# A minibinder for an Aeromonas veronii response regulator

The target is a response regulator from Aeromonas veronii, possibly just one domain of it.

Target sequence: QPGLGMRVLLVEDHDVNRELISLQLGQLGASVITAANGQLALEMLAQQEVDFVLTDLQMPVMNGAELCRQLRQSARWARLPVYVITADLSDQAARELQSCGCDGHLDKPVALKELATLLRR

Starting binder: MSRRLARAYRRIMRRISGAEFKSEEELREYLISRYDELANVAKEWLEENKDNLSPEELKEFFRQLHKIFRRILRVARRKYRESKRRREEEEA

In silico complex, binder last:
């Protein structure tokens, strides 16, 4: 199981997506904690250590690109792996992904195999 | 709702009526497999239509996909609870 021993922070505001991706990550052996937006994700990271962040791009309050930028500005989290999942196919989203400092992205809908590949690095 | 997505949903809902789950792990594997079926249909449809979708149409497509999967989650979980109750009654 590629996620065995991994602690993943899933940042996703949609309840169905949050449930689905949590099921997929659990199938791969990962422990998952969740946050509904980027600001709550920062609060969770201040309280708990994680090995990997998986975040939606489009979220209220603080989106995934801004979350990533803030993590990269912090010495504590500058090297934390961050991947973005998105349903947004626009050129604007592509530009944000190229500039935010994330380690990569996946397009929704996300298959189990794609997550397995991410967890293997 | 696209016709392919609706067809996949109806197929899944017909099969779920006879489903039994012995563990939470079996339930999880079932749900992931059902989502993989929906995701494959969705990916094919999106690839065929991506150049002709407005942002609003794309959001509606994902709203429909999420609605379908929410229904599958609810029904599958109900089946799991019923199976668990039945097993507990047999052991009493």
């Amino acid at each position: 199981q590629p996620g065995l021993g991994m602690r993943v922070l899933l940042v996703e505001d949609h309840d169905v997506n949050r449930e689905l991706i949590s099921l997929q990550l659990g199938q791969l052996g990962a422990s998952v904690i969740t946050a509904a937006n980027g600001q709550l994700a920062l609060e969770m990271l201040a309280q708990q250590e994680v090995d990997f962040v998986l975040t939606d791009l489009q979220m209220p309050v603080m989106n995934g690109a801004e979350l990533c930028r803030q993590l990269r500005q912090s010495a504590r989290w500058a090297r934390l792996p961050v991947y973005v999942i998105t349903a947004d196919l626009s050129d604007q989203a592509a530009r944000e992904l190229q500039s935010c400092g994330c380690d990569g992205h996946l397009d929704k809908p996300v298959a189990l195999k794609e997550l397995a590949t991410l967890l293997r690095r | 709702m696209s016709r392919r997505l609706a067809r996949a949903y109806r197929r899944i809902m017909r099969r779920i009526s006879g489903a039994e789950f012995k563990s939470e792990e079996e339930l999880r594997e079932y749900l992931i497999s059902r989502y993989d079926e929906l995701a494959n249909v969705a990916k094919e449809w999106l690839e065929e239509n991506k150049d002709n979708l407005s942002p609003e149409e794309l959001k509606e497509f994902f709203r429909q996909l999420h609605k379908i999967f929410r229904r599958i989650l609810r029904v599958a979980r109900r089946k799991y609870r019923e199976s668990k109750r039945r097993r507990e009654e047999e052991e009493a």

All structures and changes in binding described here are computed predictions, and none has been confirmed by measurement.

## Contacts along binder helices 2 and 3

The first mutant is Leu58Arg, on binder helix 3, where the leucine rests against Leu89 in a target loop. The swap is predicted to be advantageous. Arginine keeps that contact and adds a hydrogen bond to the backbone of target Ala87. The bond need not explain the gain, since this spot may simply suit leucine poorly. Arg58 joins the baseline, the best design so far.

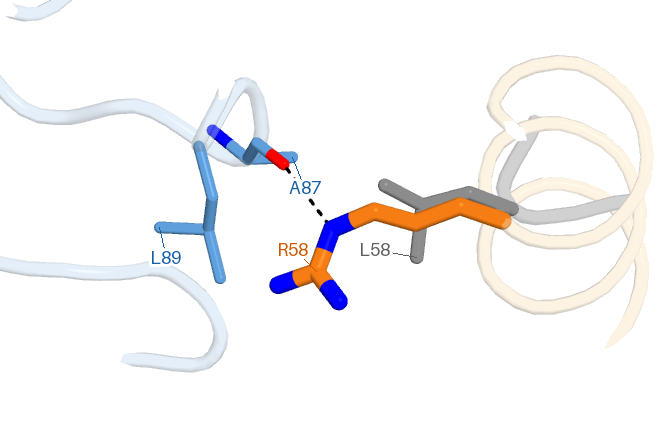
Leu58Arg beside target Ala87 and Leu89, with the old side chain in gray, the new one in orange and target residues in blue. In every panel, a dashed line is a polar contact in that particular model; the text goes by what most predictions agree on, which may be fewer bonds.

Asp36Asn alters a helix 2 residue that hydrogen-bonds to the backbone of target Leu112. Computed binding goes down sharply. Asparagine only grazes target Gln24 and Leu112, and binder Ile32 loses its hold on both. A charged carboxylate probably accepts the backbone hydrogen bond better than a neutral amide does. Asp36 stays.

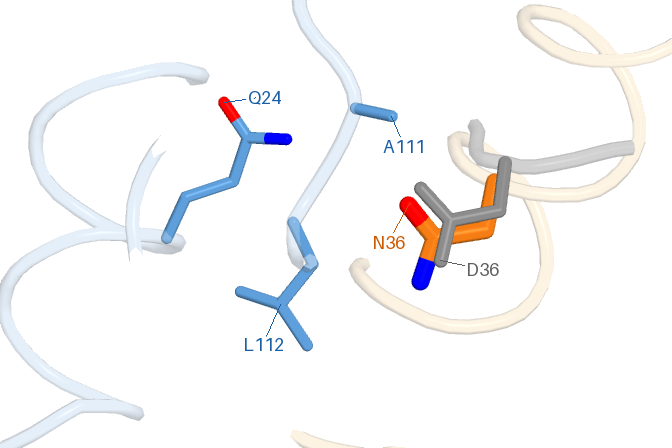
Asp36Asn with target Gln24, Ala111 and Leu112.

Also on helix 2, Leu31Ile reshapes a side chain that lies against target Leu23. The change is predicted to be tolerated. Isoleucine just brushes Leu23, and binder Tyr35 slips off target Pro109, so close packing at position 31 seems dispensable. Like any swap that merely ties, it is not carried forward.

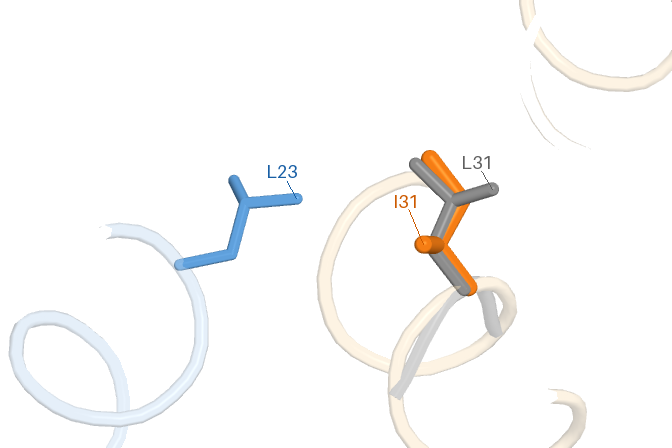
Leu31Ile next to target Leu23.

Phe69Leu removes a helix 3 ring that covers target Val16 and Leu20. Computed binding stays about level. Leucine reaches the same residues, while contacts along helix 2 rearrange, with both gains and losses. This greasy patch apparently accepts a hydrophobic side chain without a ring.

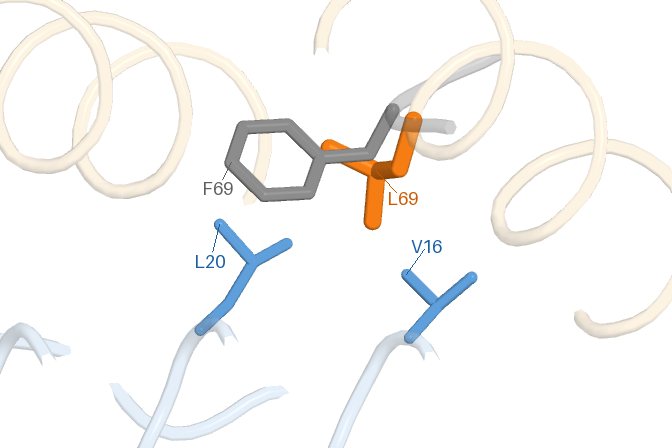
Phe69Leu against target Val16 and Leu20.

## Facing the target from His14 to Leu23

In His66Arg, the outgoing helix 3 histidine touches target His14 and Asn17 and hydrogen-bonds to both. Computed binding goes up, and Arg66 enters the baseline. Arginine still lies against both residues but lacks the hydrogen bonds, so the contacts do not explain the improvement. Its long chain and flat, charged tip may fit this polar surface better.

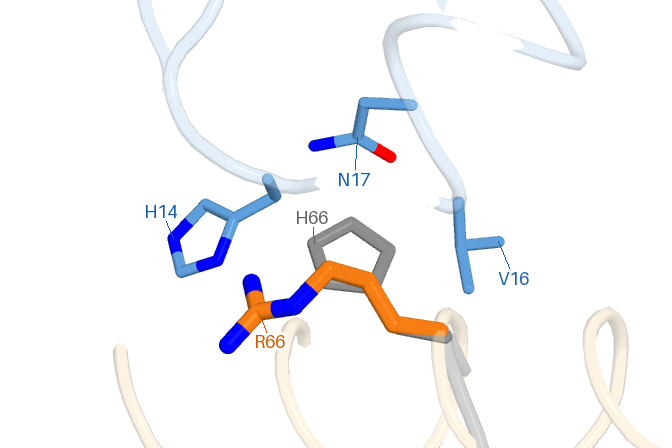
His66Arg among target His14, Val16 and Asn17.

Tyr35Gly takes away a helix 2 side chain that spans target Leu20 and Pro109. The swap is predicted to be severely damaging. Glycine hardly reaches Leu20, binder Leu65 loses target Pro109, and binder Arg58 loses target Leu89. Deleting the ring probably leaves a cavity, and glycine's flexibility may also weaken the helix. The baseline keeps tyrosine.

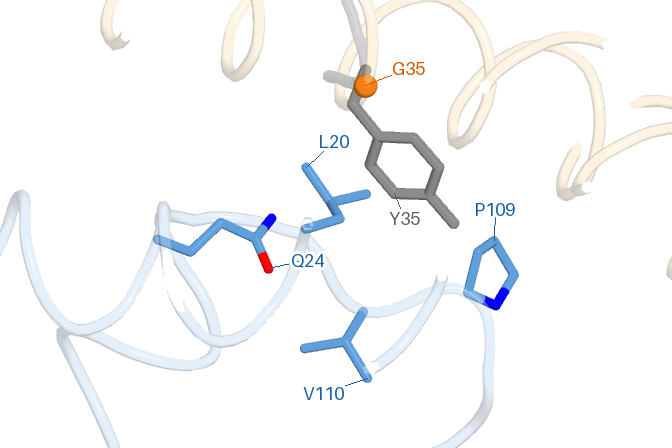
Tyr35Gly with target Leu20, Gln24, Pro109 and Val110.

Leu73Gln makes a helix 3 position polar, replacing a leucine that only skims target Val16, Glu19 and Leu23. Computed binding goes down steeply, and the mutant cannot be placed reliably on the target. Such light contacts do not account for the loss. Leucine may instead support the binder's own helix packing, and it is retained.

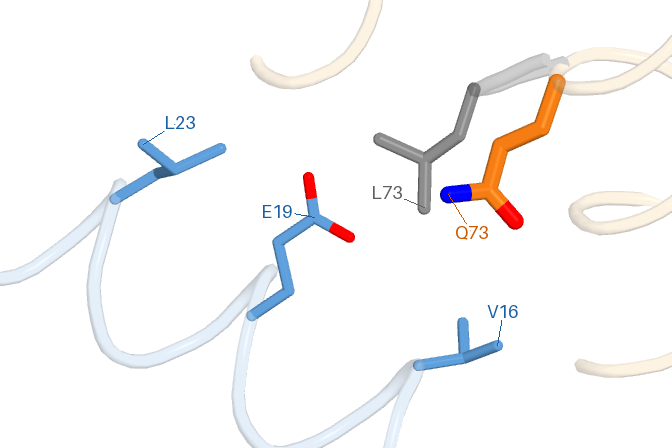
Leu73Gln near target Val16, Glu19 and Leu23.

## Around target Pro109

Leu65Asn changes a helix 3 residue that sits against target Pro109. This is predicted to be damaging, so Leu65 remains. Asparagine makes no consistent contact with the target, and binder Tyr35 also leaves Pro109. A short polar side chain is probably a poor partner for the nonpolar proline ring.

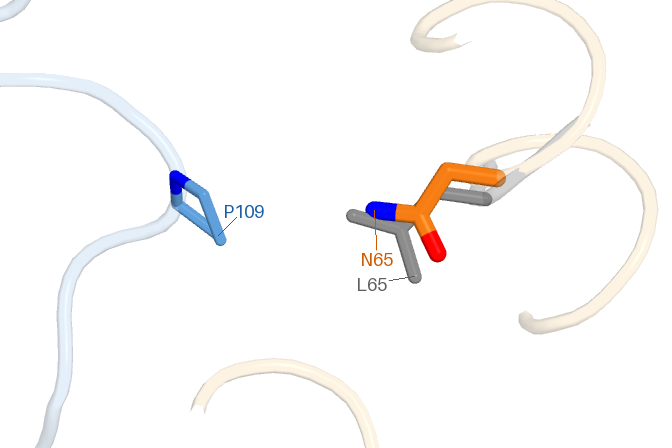
Leu65Asn beside target Pro109.

Lys43Leu replaces a helix 2 lysine that leans on target Pro109, hydrogen-bonds to its backbone and forms a salt bridge with target Glu114. The prediction is that this is highly damaging, and no dependable bound arrangement emerges. Leucine has no charged amino group, so it presumably can serve neither polar partner.

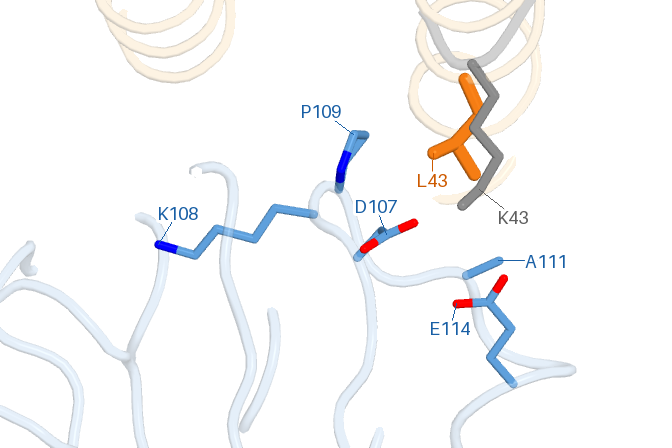
Lys43Leu with target Asp107, Lys108, Pro109, Ala111 and Glu114.

Lys43Met gives the same position an unbranched, uncharged side chain, again in place of the lysine linking target Pro109 and Glu114. Computed binding goes down by a wide margin. Methionine still touches Pro109, but the hydrogen bond and salt bridge are gone, and binder Tyr35 loses the proline. Together, these two mutants suggest that lysine's charged tip matters beyond its greasy stem. Lys43 stays.

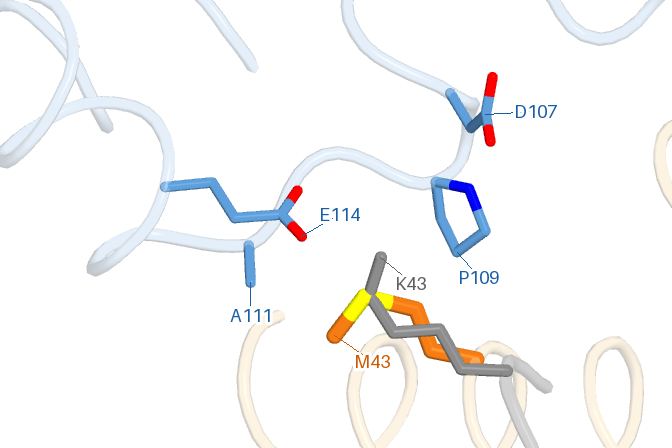
Lys43Met with target Asp107, Pro109, Ala111 and Glu114.

One turn earlier on helix 2, Ala39Glu enlarges a small residue nestled against target Pro109. The swap is predicted to be very damaging and is discarded. Glutamate makes only glancing contact with the proline, binder Tyr35 loses it, and binder Ile32 and Asp36 both let go of target Leu112. A larger, charged group probably cannot fit here without displacing the helix.

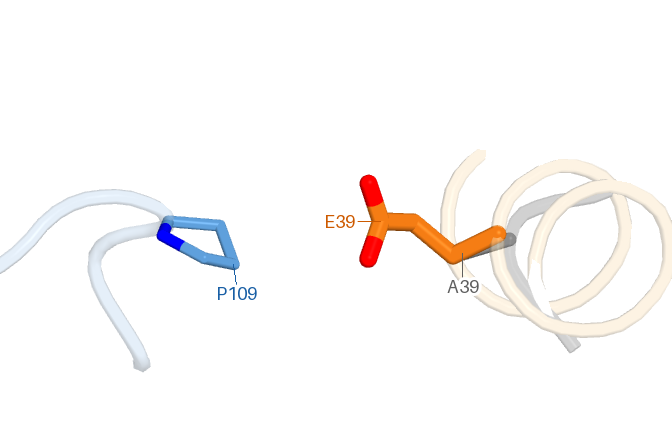
Ala39Glu near target Pro109, with the old binder laid onto the new pose.

## The arginines of binder helix 3

Arg77Ala trims a side chain that lies along target Glu19 and forms a salt bridge with it. The loss is predicted to be tolerated, although alanine has no lasting contact with the target. The bridge is probably exposed to water, which competes for both charges and leaves little net benefit. The baseline is unchanged.

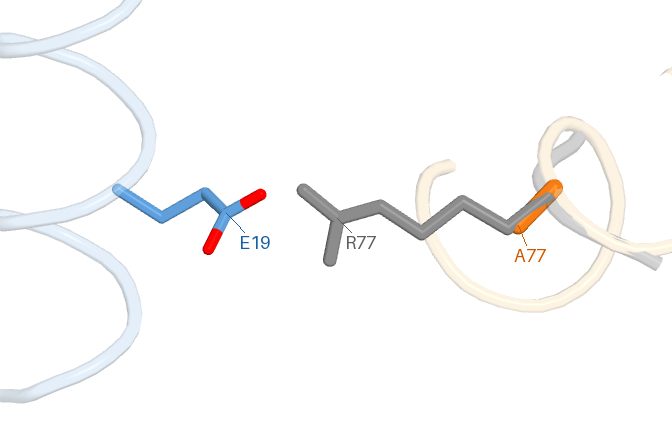
Arg77Ala opposite target Glu19.

Arg58Ala removes the arginine that touches target Leu89 and hydrogen-bonds to the backbone of target Ala87. Computed binding barely moves, even though alanine keeps neither contact. The earlier gain at this position may therefore owe more to removing leucine than to arginine's hydrogen bond. With no improvement from alanine, Arg58 stays.

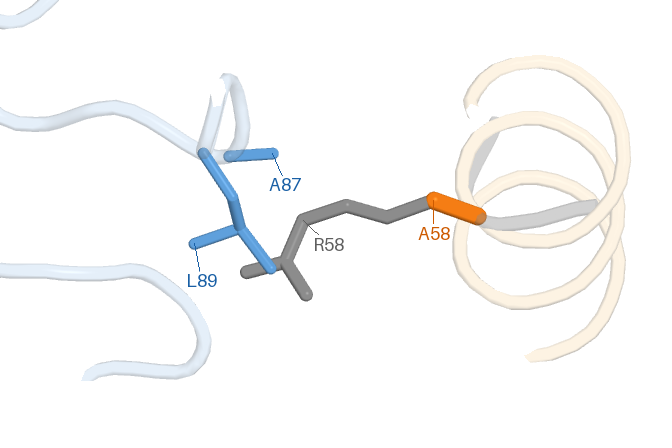
Arg58Ala with target Ala87 and Leu89.

Arg77Tyr puts an aromatic ring in place of the arginine paired with target Glu19. This swap is predicted to be tolerated. Tyrosine rests against the glutamate and hydrogen-bonds to it. Since arginine, alanine and tyrosine fare alike, the position seems to contribute little, and the baseline keeps arginine.

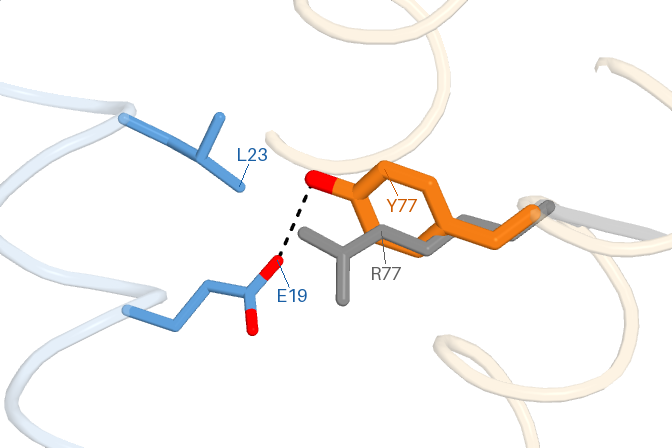
Arg77Tyr near target Glu19 and Leu23.

Arg66Lys preserves the positive charge of a residue lying against target His14 and Asn17. Computed binding goes down. Lysine hydrogen-bonds to His14 but leaves Asn17 and touches target Val16, which binder Phe69 now loses. Charge alone appears insufficient, and arginine's broader tip may be what fits.

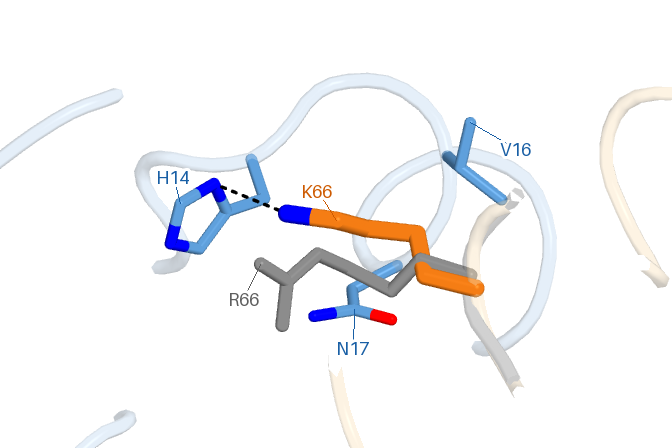
Arg66Lys among target His14, Val16 and Asn17.

Arg66Val substitutes a short, branched hydrophobe for that same arginine beside target His14 and Asn17. It is predicted to be damaging. Valine touches only target Val16, which binder Phe69 again loses. Binder Arg58 gives up its hydrogen bond, while binder Pro55 and Lys59 make new contacts with the target's Ala87–Ser90 stretch. Valine is probably too short to reach arginine's partners, and the helix seems to shift. Arg66 remains.

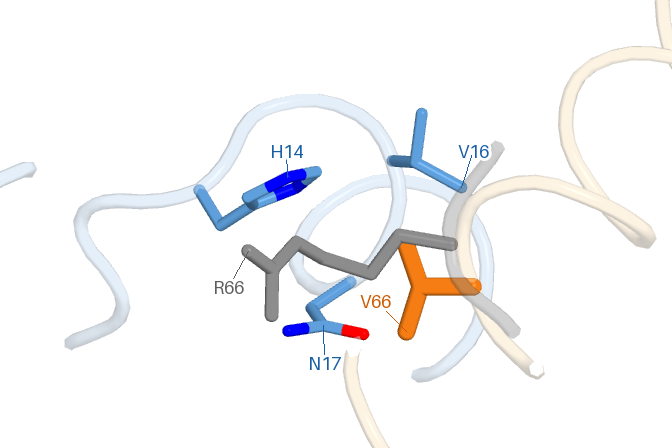
Arg66Val among target His14, Val16 and Asn17.

Arg70His replaces an arginine that touches target Val16 and forms a salt bridge with target Asp15. Computed binding is essentially unchanged. Histidine keeps the Val16 contact without the bridge, and binder Phe69 drifts off Val16. This charge pair, too, seems to add little, and the swap is not adopted.

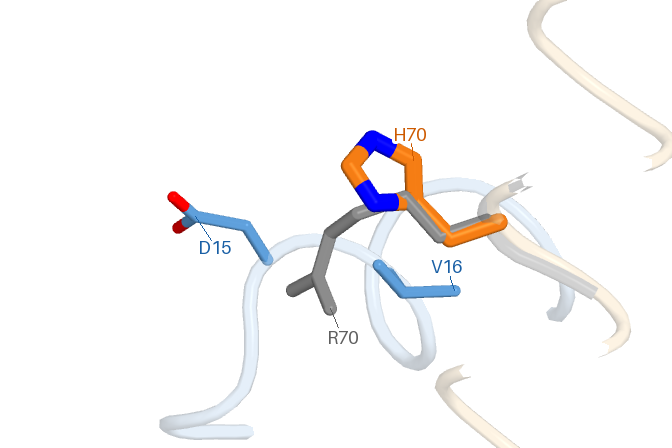
Arg70His with target Asp15 and Val16.

## The resulting complex

The best design is Leu58Arg/His66Arg. It is predicted to bind better than the starting binder, and its interface is modelled with confidence.

Final binder: MSRRLARAYRRIMRRISGAEFKSEEELREYLISRYDELANVAKEWLEENKDNLSPEERKEFFRQLRKIFRRILRVARRKYRESKRRREEEEA

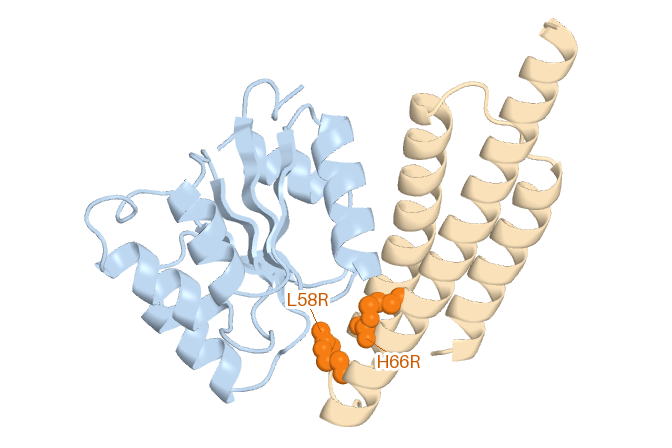
The whole final complex, with the target in pale blue, the binder in pale orange and the side chains that differ from the start as orange spheres.

## What this target wants from a binder

The predictions favor a close nonpolar fit around target Pro109, with a large ring at binder position 35, a small side chain at 39 and a hydrophobe at 65. Beside that cluster, they favor an aspartate at binder position 36 for the backbone of target Leu112, and a lysine at 43 for the Pro109 backbone and target Glu114. Binder Ile32 and Phe62 also contact this part of the target, but neither is tested.

On binder helix 3, arginine is preferred at 66 over histidine, lysine and valine, and leucine at 73 over glutamine. Position 69 takes phenylalanine or leucine, while 58 does as well with alanine as with arginine. Positions 70 and 77 can give up their salt bridges, and position 31 on helix 2 accepts isoleucine.

The changes the predictions disfavor most are neutralizing binder Asp36 or Lys43, cutting Tyr35 back to glycine, putting a bulky charge at 39 and making 73 polar.